# A two-helix minibinder on an amidohydrolase-related surface

Our starting design was a 66-residue minibinder with two helices, set against an amidohydrolase-related domain-containing protein. All structures and binding outcomes here were computed, with no affinity measurements behind them.

The target: MSRVIDAHQHFWDPGRADYPWMAGDALAPIRRPYGPADLAPLLRENGLDASILVQTRSSLEETEEFLRIAHATPFIAGVVGWVDLIDPAVGDTIDRLRGLPGGEKLVGIRHQVHDEADPAWLSRGDVRRGLDSVFAHDLTYDLLVRTRELPAAIATVRAFPKARFVLDHAAKPPIATGFDQAWADRIAELAACDNVWCKVSGLATEAVWTEWDAERLQPYVAHVARCFGEDRLIFGSDWPVCLLAGGYGEIKRALEQCLAQLGPEIRDKAFGRNAIAAYRLPR

The starting binder: SEKERRAALIIKGHEEFHAARRKYKAAKAKLDEAGEGKEEAKEAKKIMDYYRDKYRALLKKYAGLY

Structure prediction before any mutation:
């Protein structure tokens, strides 16, 4: 029986670091510390064995801290960290991170691409040189993009056909404003690349936070499932960000309901085996 | 400060809304289990209706904060 994995969650402490993305009034409910002691009972209560801890800041310091936390926390199966892709020494930086306690749990790298002014940031030569180093270290790359950045993401995935990519949050479709055909078309185009997995995560926070349910999410989950197929979908809670829209269990149950429409094996694959494949996690 | 007061109102509204919605969802699950027309279903429906009305009133009370 494969492990049941929450492939996308965060920790943070606004008393110890600055999180500019969290500054708005609407995010006040999550502007507080969240750590392993907060997540452990939620995993247990909802039948999760393990999690992947994902970066929140463009900060080597945060990545180093996350590796230390993962070292001390058995349920953390992996860390998706951050490195400066345009630094010519990025390969040496990855070597150093892997040498730290918990460094064997570094499984991927992510950058907040959708926060860059340049929608083609992923197409930059210096960025792609950094991606060479990531893939030379056998790390997965998480794509944190919206529709605007999908064309460059598609070109980048095609440029690295032997690398592993994971699309975070289905590229954050604008669920609150109705089904977006431009998003849907780009998703289909990206999914034609067989080296990309899709995290079915972070969807409720793209809906109207007080009005969503599984039925509201279903068209988006169904679309990514048709495009990526059952072997390339990955569950993530996006906790504690998801708390803006609903509790951990509520989010998990809604995604389970959406995924259940797709057949009997999707739950085992999306909640475990697919993340193990995408990030090369120990069984 | 005004910023601090607004943040506290947003946090309070968030907590009250989600507490009511959780109770609504628990009652709805019990209604779905019991089936229509049974005594357990009648009680679950009363509770479900109460909390549905409550969280909808909270949405109106806190309109403009989200």
């Amino acid at each position: 029986m494969s492990r049941v994995i929450d492939a996308h969650q965060h920790f943070w402490d606004p008393g110890r670091a600055d999180y500019p993305w969290m500054a708005g009034d609407a995010l006040a409910p999550i502007r507080r510390p969240y750590g392993p002691a907060d997540l452990a009972p939620l995993l247990r209560e909802n039948g999760l064995d393990a999690s992947i801890l994902v970066q929140t800041r463009s900060s080597l310091e945060e990545t180093e801290e996350f590796l230390r936390i993962a070292h001390a926390t058995p349920f953390i199966a992996g860390v998706v960290g951050w490195v400066d892709l345009i630094d010519p020494a990025v390969g040496d930086t990855i070597d150093r991170l892997r040498g730290l306690p918990g460094g064997e749990k570094l499984v991927g790298i992510r950058h907040q691409v959708h926060d860059e002014a340049d929608p083609a940031w992923l197409s930059r030569g210096d960025v792609r040189r950094g991606l060479d180093s990531v893939f030379a270290h056998d790390l997965t790359y998480d794509l944190l993009v919206r529709t605007r950045e999908l064309p460059a993401a598609i070109a980048t995935v095609r440029a690295f056909p032997k690398a592993r990519f994971v699309l975070d949050h289905a590229a954050k479709p604008p669920i609150a404003t109705g089904f977006d055909q431009a998003w849907a078309d780009r998703i289909a185009e990206l999914a034609a690349c067989d080296n990309v997995w899709c995290k079915v995560s972070g969807l409720a926070t793209e809906a109207v936070w007080t009005e969503w349910d599984a039925e509201r999410l279903q068209p988006y989950v169904a679309h990514v499932a048709r495009c990526f197929g059952e072997d390339r979908l990955i569950f993530g809670s996006d906790w504690p960000v998801c708390l803006l829209a609903g509790g951990y269990g509520e989010i998990k149950r809604a995604l389970e309901q959406c995924l259940a429409q797709l057949g009997p094996e999707i739950r085992d694959k999306a909640f475990g085996r697919n993340a193990i494949a995408a990030y090369r996690l120990p069984r | 400060s005004e910023k601090e007061r607004r943040a506290a109102l947003i946090i309070k509204g968030h907590e009250e809304f989600h507490a009511a919605r959780r109770k609504y969802k628990a009652a709805k699950a019990k209604l779905d289990e019991a089936g229509e027309g049974k005594e357990e279903a009648k009680e679950a429906k009363k509770i479900m209706d109460y909390y549905r009305d409550k969280y909808r009133a909270l949405l109106k009370k806190y309109a403009g904060l989200y």

Helix 1 made most of the contacts. Its K3 and R6 formed salt bridges with target D25, while I10 and I11 lay against the target's D25, A28 and P29. Further along, binder H14 and H18 met the target's L243–A245 stretch, and R21 and K25 paired with target E250. Binder F17, L59 and Y66 gathered around the target loop carrying W209 and T210.

## Position 52 and the patch around target L244

The first candidate carried R52K, at a helix 2 position with no stable contact with the target. Predicted binding was essentially unchanged. The lysine found no partner either and preserved the charge, and the starting design stayed in place.

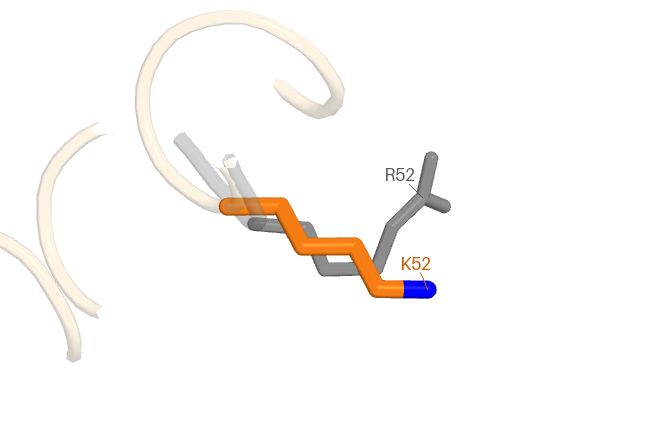
Binder mutation R52K, with no target residue near enough to draw; close-ups show old side chains in gray, new ones in orange and target residues in blue. The close-ups each come from a single predicted structure, whose polar contacts are dashed; the description keeps to bonds found in a majority of the models.

Next came R52K together with H18F, where the histidine had rested against target A245. This pair was predicted to strengthen binding and became the best design so far. F18 reached both L244 and A245, and binder H14 gained a hydrogen bond to the L244 backbone. Since R52K alone had done little, the credit probably belonged to the phenylalanine, whose nonpolar ring suits a leucine and an alanine.

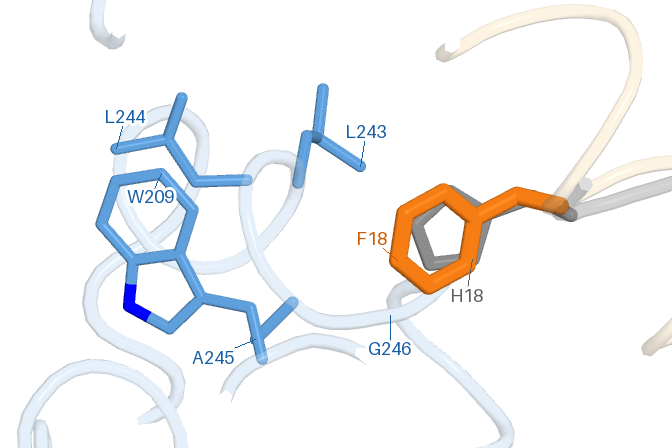
Binder H18F beside target W209 and L243–G246.

## The contacts with target D25 and P29

I10K and H14F were then tried together. I10 had touched target D25 and P29, while H14 had touched P29 and hydrogen-bonded to the backbone of L243 and L244. The candidate was far less likely to bind, by the model, and was dropped. No reliable placement emerged, so we could only infer a cause: phenylalanine cannot make those hydrogen bonds, and lysine brings a charge to a nonpolar proline.

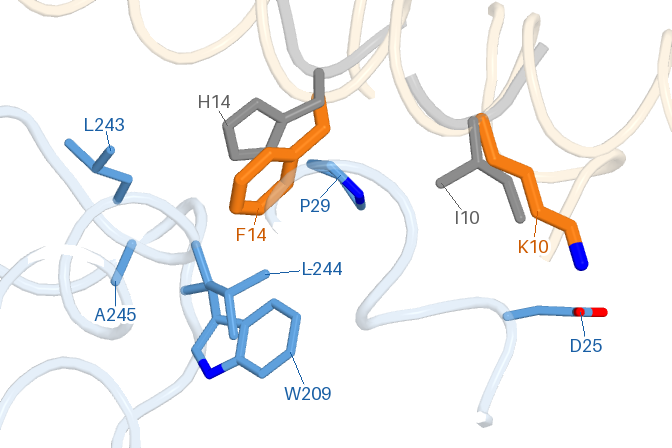
Binder H14F and I10K, overlaid on the earlier pose, near target D25, P29, W209 and L243–A245.

Another candidate combined I10K with L59V and Y66I. Besides the I10 contacts, this involved L59 against target T210 and Y66 against target A26. Predicted binding weakened sharply, and we kept none of the three. The binder again had no dependable position. I10K was a shared suspect, though the smaller side chains at 59 and 66 could also have cost contact.

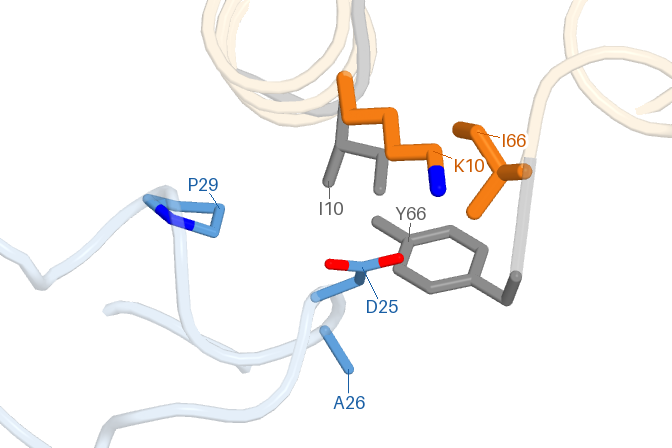
Binder I10K and Y66I, superimposed on the earlier pose, with target D25, A26 and P29.

## Between target T210 and E250

K25A, A34S and L59R arrived as a set. Binder K25 had formed a salt bridge with target E250, A34 had no lasting target contact, and L59 lay against T210. Together they were expected to enhance affinity, giving a new best design so far. Binder A25 and S34 made no steady contact, while R59 hydrogen-bonded to the T210 backbone and touched T210 and E211. Arginine's reach may have helped, but no single mutation could claim the gain. The K25 salt bridge was evidently dispensable here.

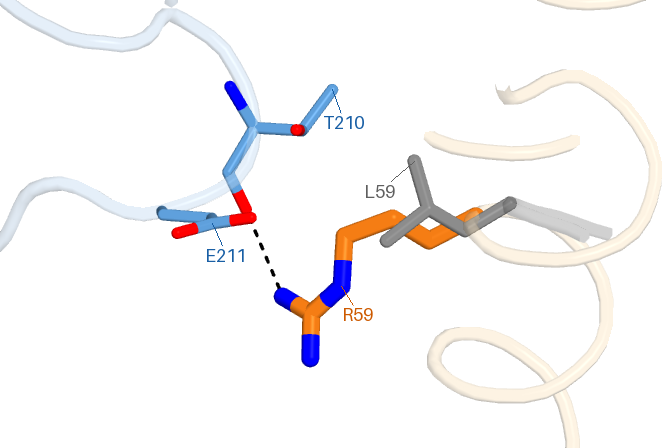
Binder L59R next to target T210 and E211.

F17N and F18M replaced two neighboring rings, one against target T210 and the other across L244, A245 and G246. The pair was predicted to be very harmful and was discarded. The model could not settle on a bound arrangement. Plausibly, a small polar asparagine and a flexible methionine could not supply the broad nonpolar surface of two phenylalanines.

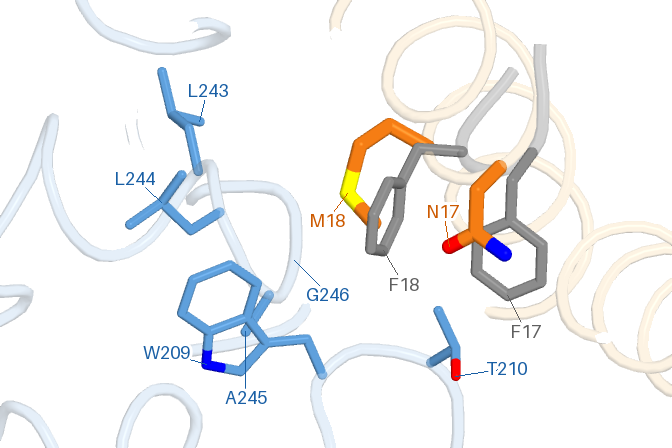
Binder F18M and F17N among target W209, T210 and L243–G246.

F18H, A25K and R59L then restored three starting residues. F18 had covered target L244–G246, binder A25 had been free of contacts, and R59 had engaged T210 and E211. This combination was expected to reduce affinity, so the best design so far stood. K25 recovered its E250 salt bridge, but H18 touched only A245 and L59 only T210. Binder H14 lost its hydrogen bond to L244, and R21 switched its backbone partner from A245 to W212. The result fitted a preference for phenylalanine at 18, without isolating it.

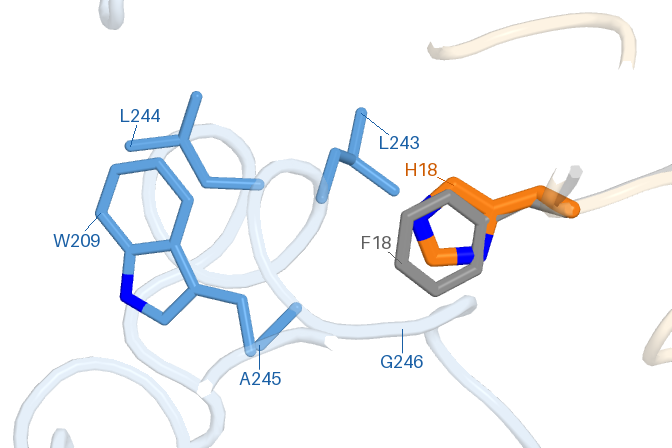
Binder F18H with target W209 and L243–G246.

## Along the face of helix 1

The next candidate carried I10L, F17L and R21D. I10 had met target D25 and P29, F17 had met T210, and R21 had bonded to both the A245 backbone and E250. By the model, binding became much less likely, and the set was rejected. There was no trustworthy complex to inspect. Aspartate could have repelled E250, and the leucines, though nonpolar, may have had the wrong shapes.

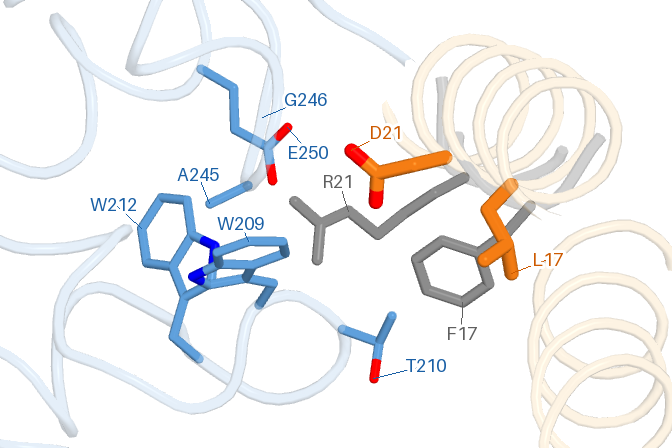
Binder R21D and F17L, placed on the earlier pose, with target W209, T210, W212, A245, G246 and E250.

I10H, H14W and R59L changed the isoleucine beside target D25 and P29, the histidine bonded to the L243 and L244 backbone, and the arginine bonded to T210. They were predicted to weaken binding severely and went no further. The binder's placement was uncertain. Tryptophan may have been too bulky for the histidine's niche, or histidine too polar at 10.

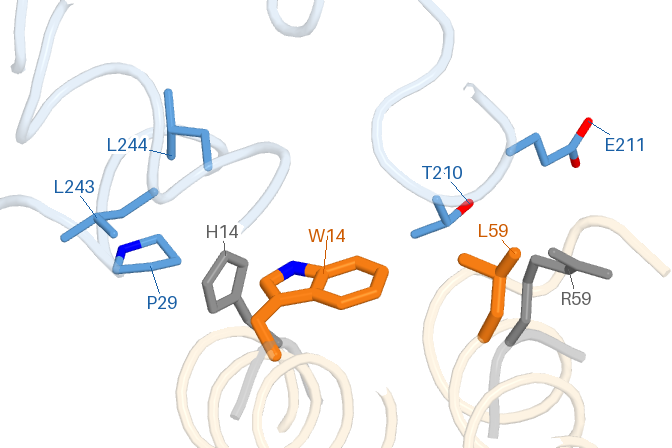
Binder H14W and R59L, laid over the earlier pose, near target P29, T210, E211, L243 and L244.

## The periphery and the target's W209 loop

L31A shortened a helix 1 residue that had no steady target contact. It was predicted to be helpful and joined the best design so far. A31 made no contact either, yet the interface shifted. Binder K52 and Y55 reached target T210, and R59 gave up its T210 hydrogen bond and lay against W209. I10 lost touch with D25, and H14 lost its L244 hydrogen bond. The helices may have settled differently, but the contacts did not clearly explain the gain.

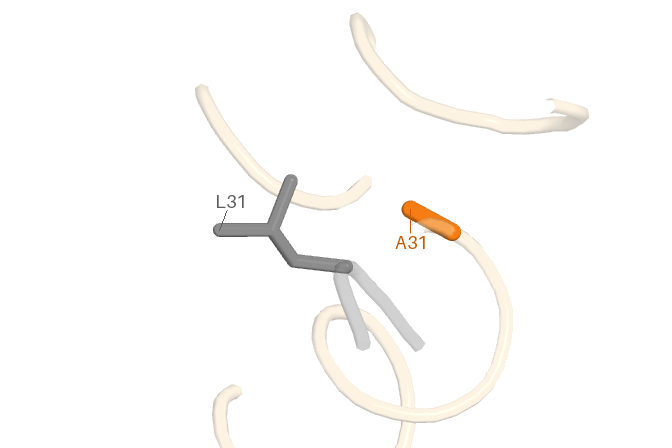
Binder L31A, with the old binder laid onto the new pose and no target residue close enough to draw.

R21G and R59E followed, replacing the arginine paired with target E250 and the one against W209. Expected affinity fell steeply, and both were abandoned. No convincing bound structure came back. Glycine tends to destabilize a helix, and glutamate near target E211 could have been repelled, so either might have been responsible.

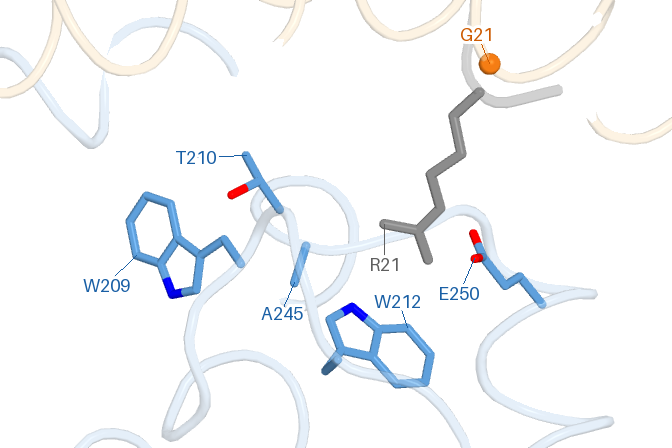
Binder R21G, overlaid on the earlier pose, with target W209, T210, W212, A245 and E250.

Then came I10Q, H14M and K52Q. I10 had touched target P29, H14 had touched P29 and L244 while bonding to the L243 backbone, and K52 had met T210 and E211. This candidate was predicted to bind far more weakly and was set aside, with no credible placement. Methionine could not replace the histidine's hydrogen bond, and glutamine made position 10 polar. Every candidate altering 10 or 14 had fared very badly, though always with several mutations at once.

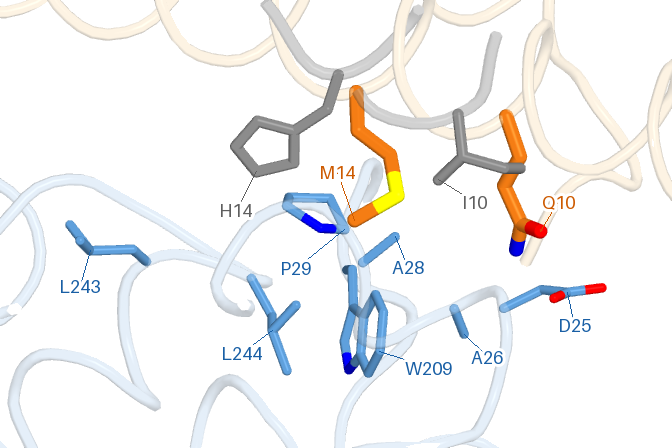
Binder H14M and I10Q near target D25, A26, A28, P29, W209, L243 and L244.

## Around target D25 and A26

R6L, I11V and Y62R involved the R6 salt bridge to target D25, the I11 contact with A28, and a tyrosine that only grazed D25. The trio was predicted to be harmful and was not kept. L6 scarcely reached D25, R62 took over the salt bridge, and V11 touched A28 and P29. Binder I10 regained D25 and H14 its L244 hydrogen bond, but A63 lost D25 and A26. A salt bridge from helix 2 apparently did not make up for the other changes.

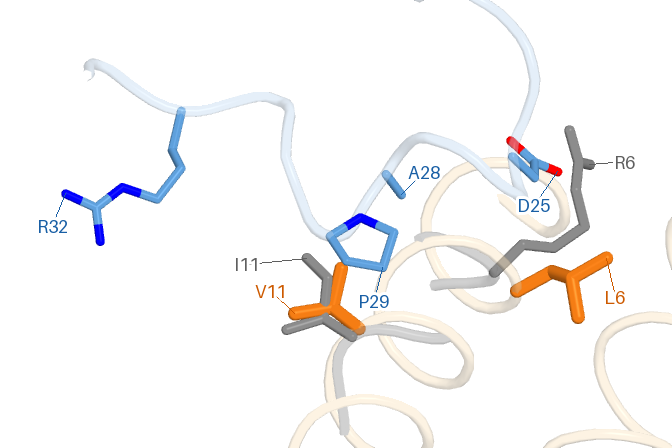
Binder I11V and R6L with target D25, A28, P29 and R32.

R59L was now tried alone, replacing the arginine against target W209. It was predicted to strengthen binding and became the best design so far. L59 touched both A26 and W209. Binder Y66 gained contact with V208 and a hydrogen bond to the W209 backbone, while A63 let go of D25. Position 59 had faced T210 before L31A, and its new, less polar surroundings probably suited leucine. Earlier candidates containing R59L had differed in both background and companion mutations.

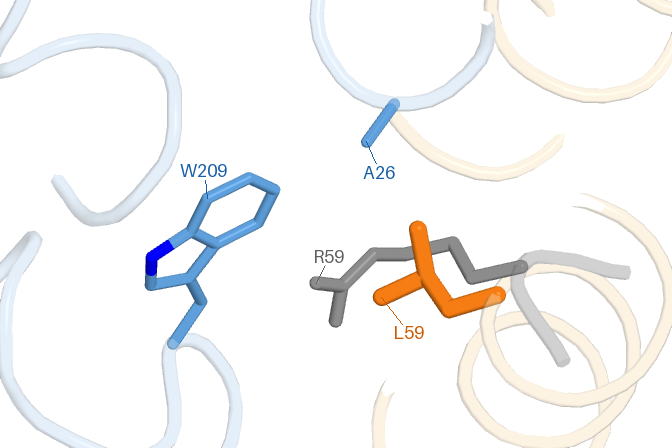
Binder R59L beside target A26 and W209.

## The acidic residues E211 and E250

R21M and K52R changed two charged contacts. R21 had bonded to target E250 and the A245 backbone, while K52 had touched T210 and formed a salt bridge with E211. The pair was predicted to be harmless but brought no clear gain, so neither was kept. M21 only brushed E250, and R52 touched T210 and E211 without the salt bridge. Binder R22, however, picked up E250, which may have compensated. Arginine at 21 was thus not indispensable.

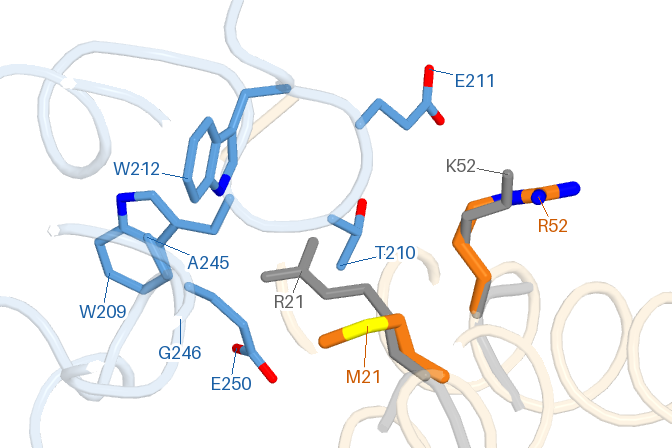
Binder K52R and R21M among target W209–W212, A245, G246 and E250.

## What this target wants

The best design overall carried H18F, K25A, L31A, A34S and R52K, with leucine back at 59. It was far more likely to bind than the start, by the model, and its interface was predicted with confidence.

The final binder: SEKERRAALIIKGHEEFFAARRKYAAAKAKADESGEGKEEAKEAKKIMDYYKDKYRALLKKYAGLY

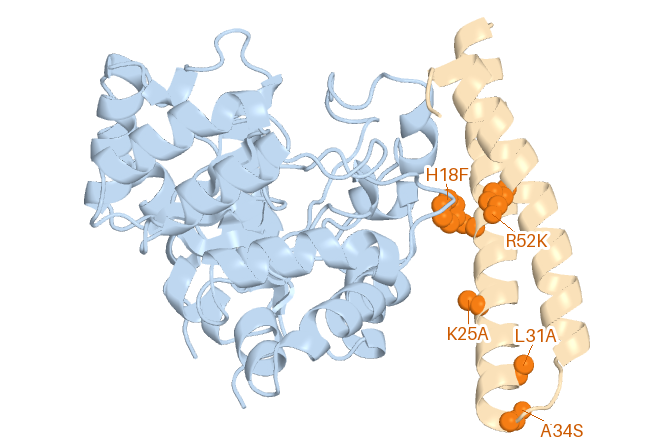
The whole final complex, with the target in pale blue, the binder in pale orange and side chains that differ from the start as orange spheres.

The predictions favored a largely nonpolar face on helix 1: I10 against target P29, I11 against A28, F17 against T210 and F18 across L244–G246. Within it, H14 supplied a compact ring able to hydrogen-bond to the L243 backbone. Toward the binder's other end, they favored leucine at 59 between target A26 and W209, with Y55, A63, L65 and Y66 extending the contact. Alanine was preferred to leucine at 31, away from the interface.

Positive side chains lined the edges, with binder R6 at target D25, K52 and R56 at E211, and R21 at E250, although a neighbor could apparently stand in for R21. The predictions argued against replacing I10, H14 or the paired phenylalanines, against acidic residues at 21 or 59, and against glycine at 21. Those warnings came from combined mutations, so each remained an inference.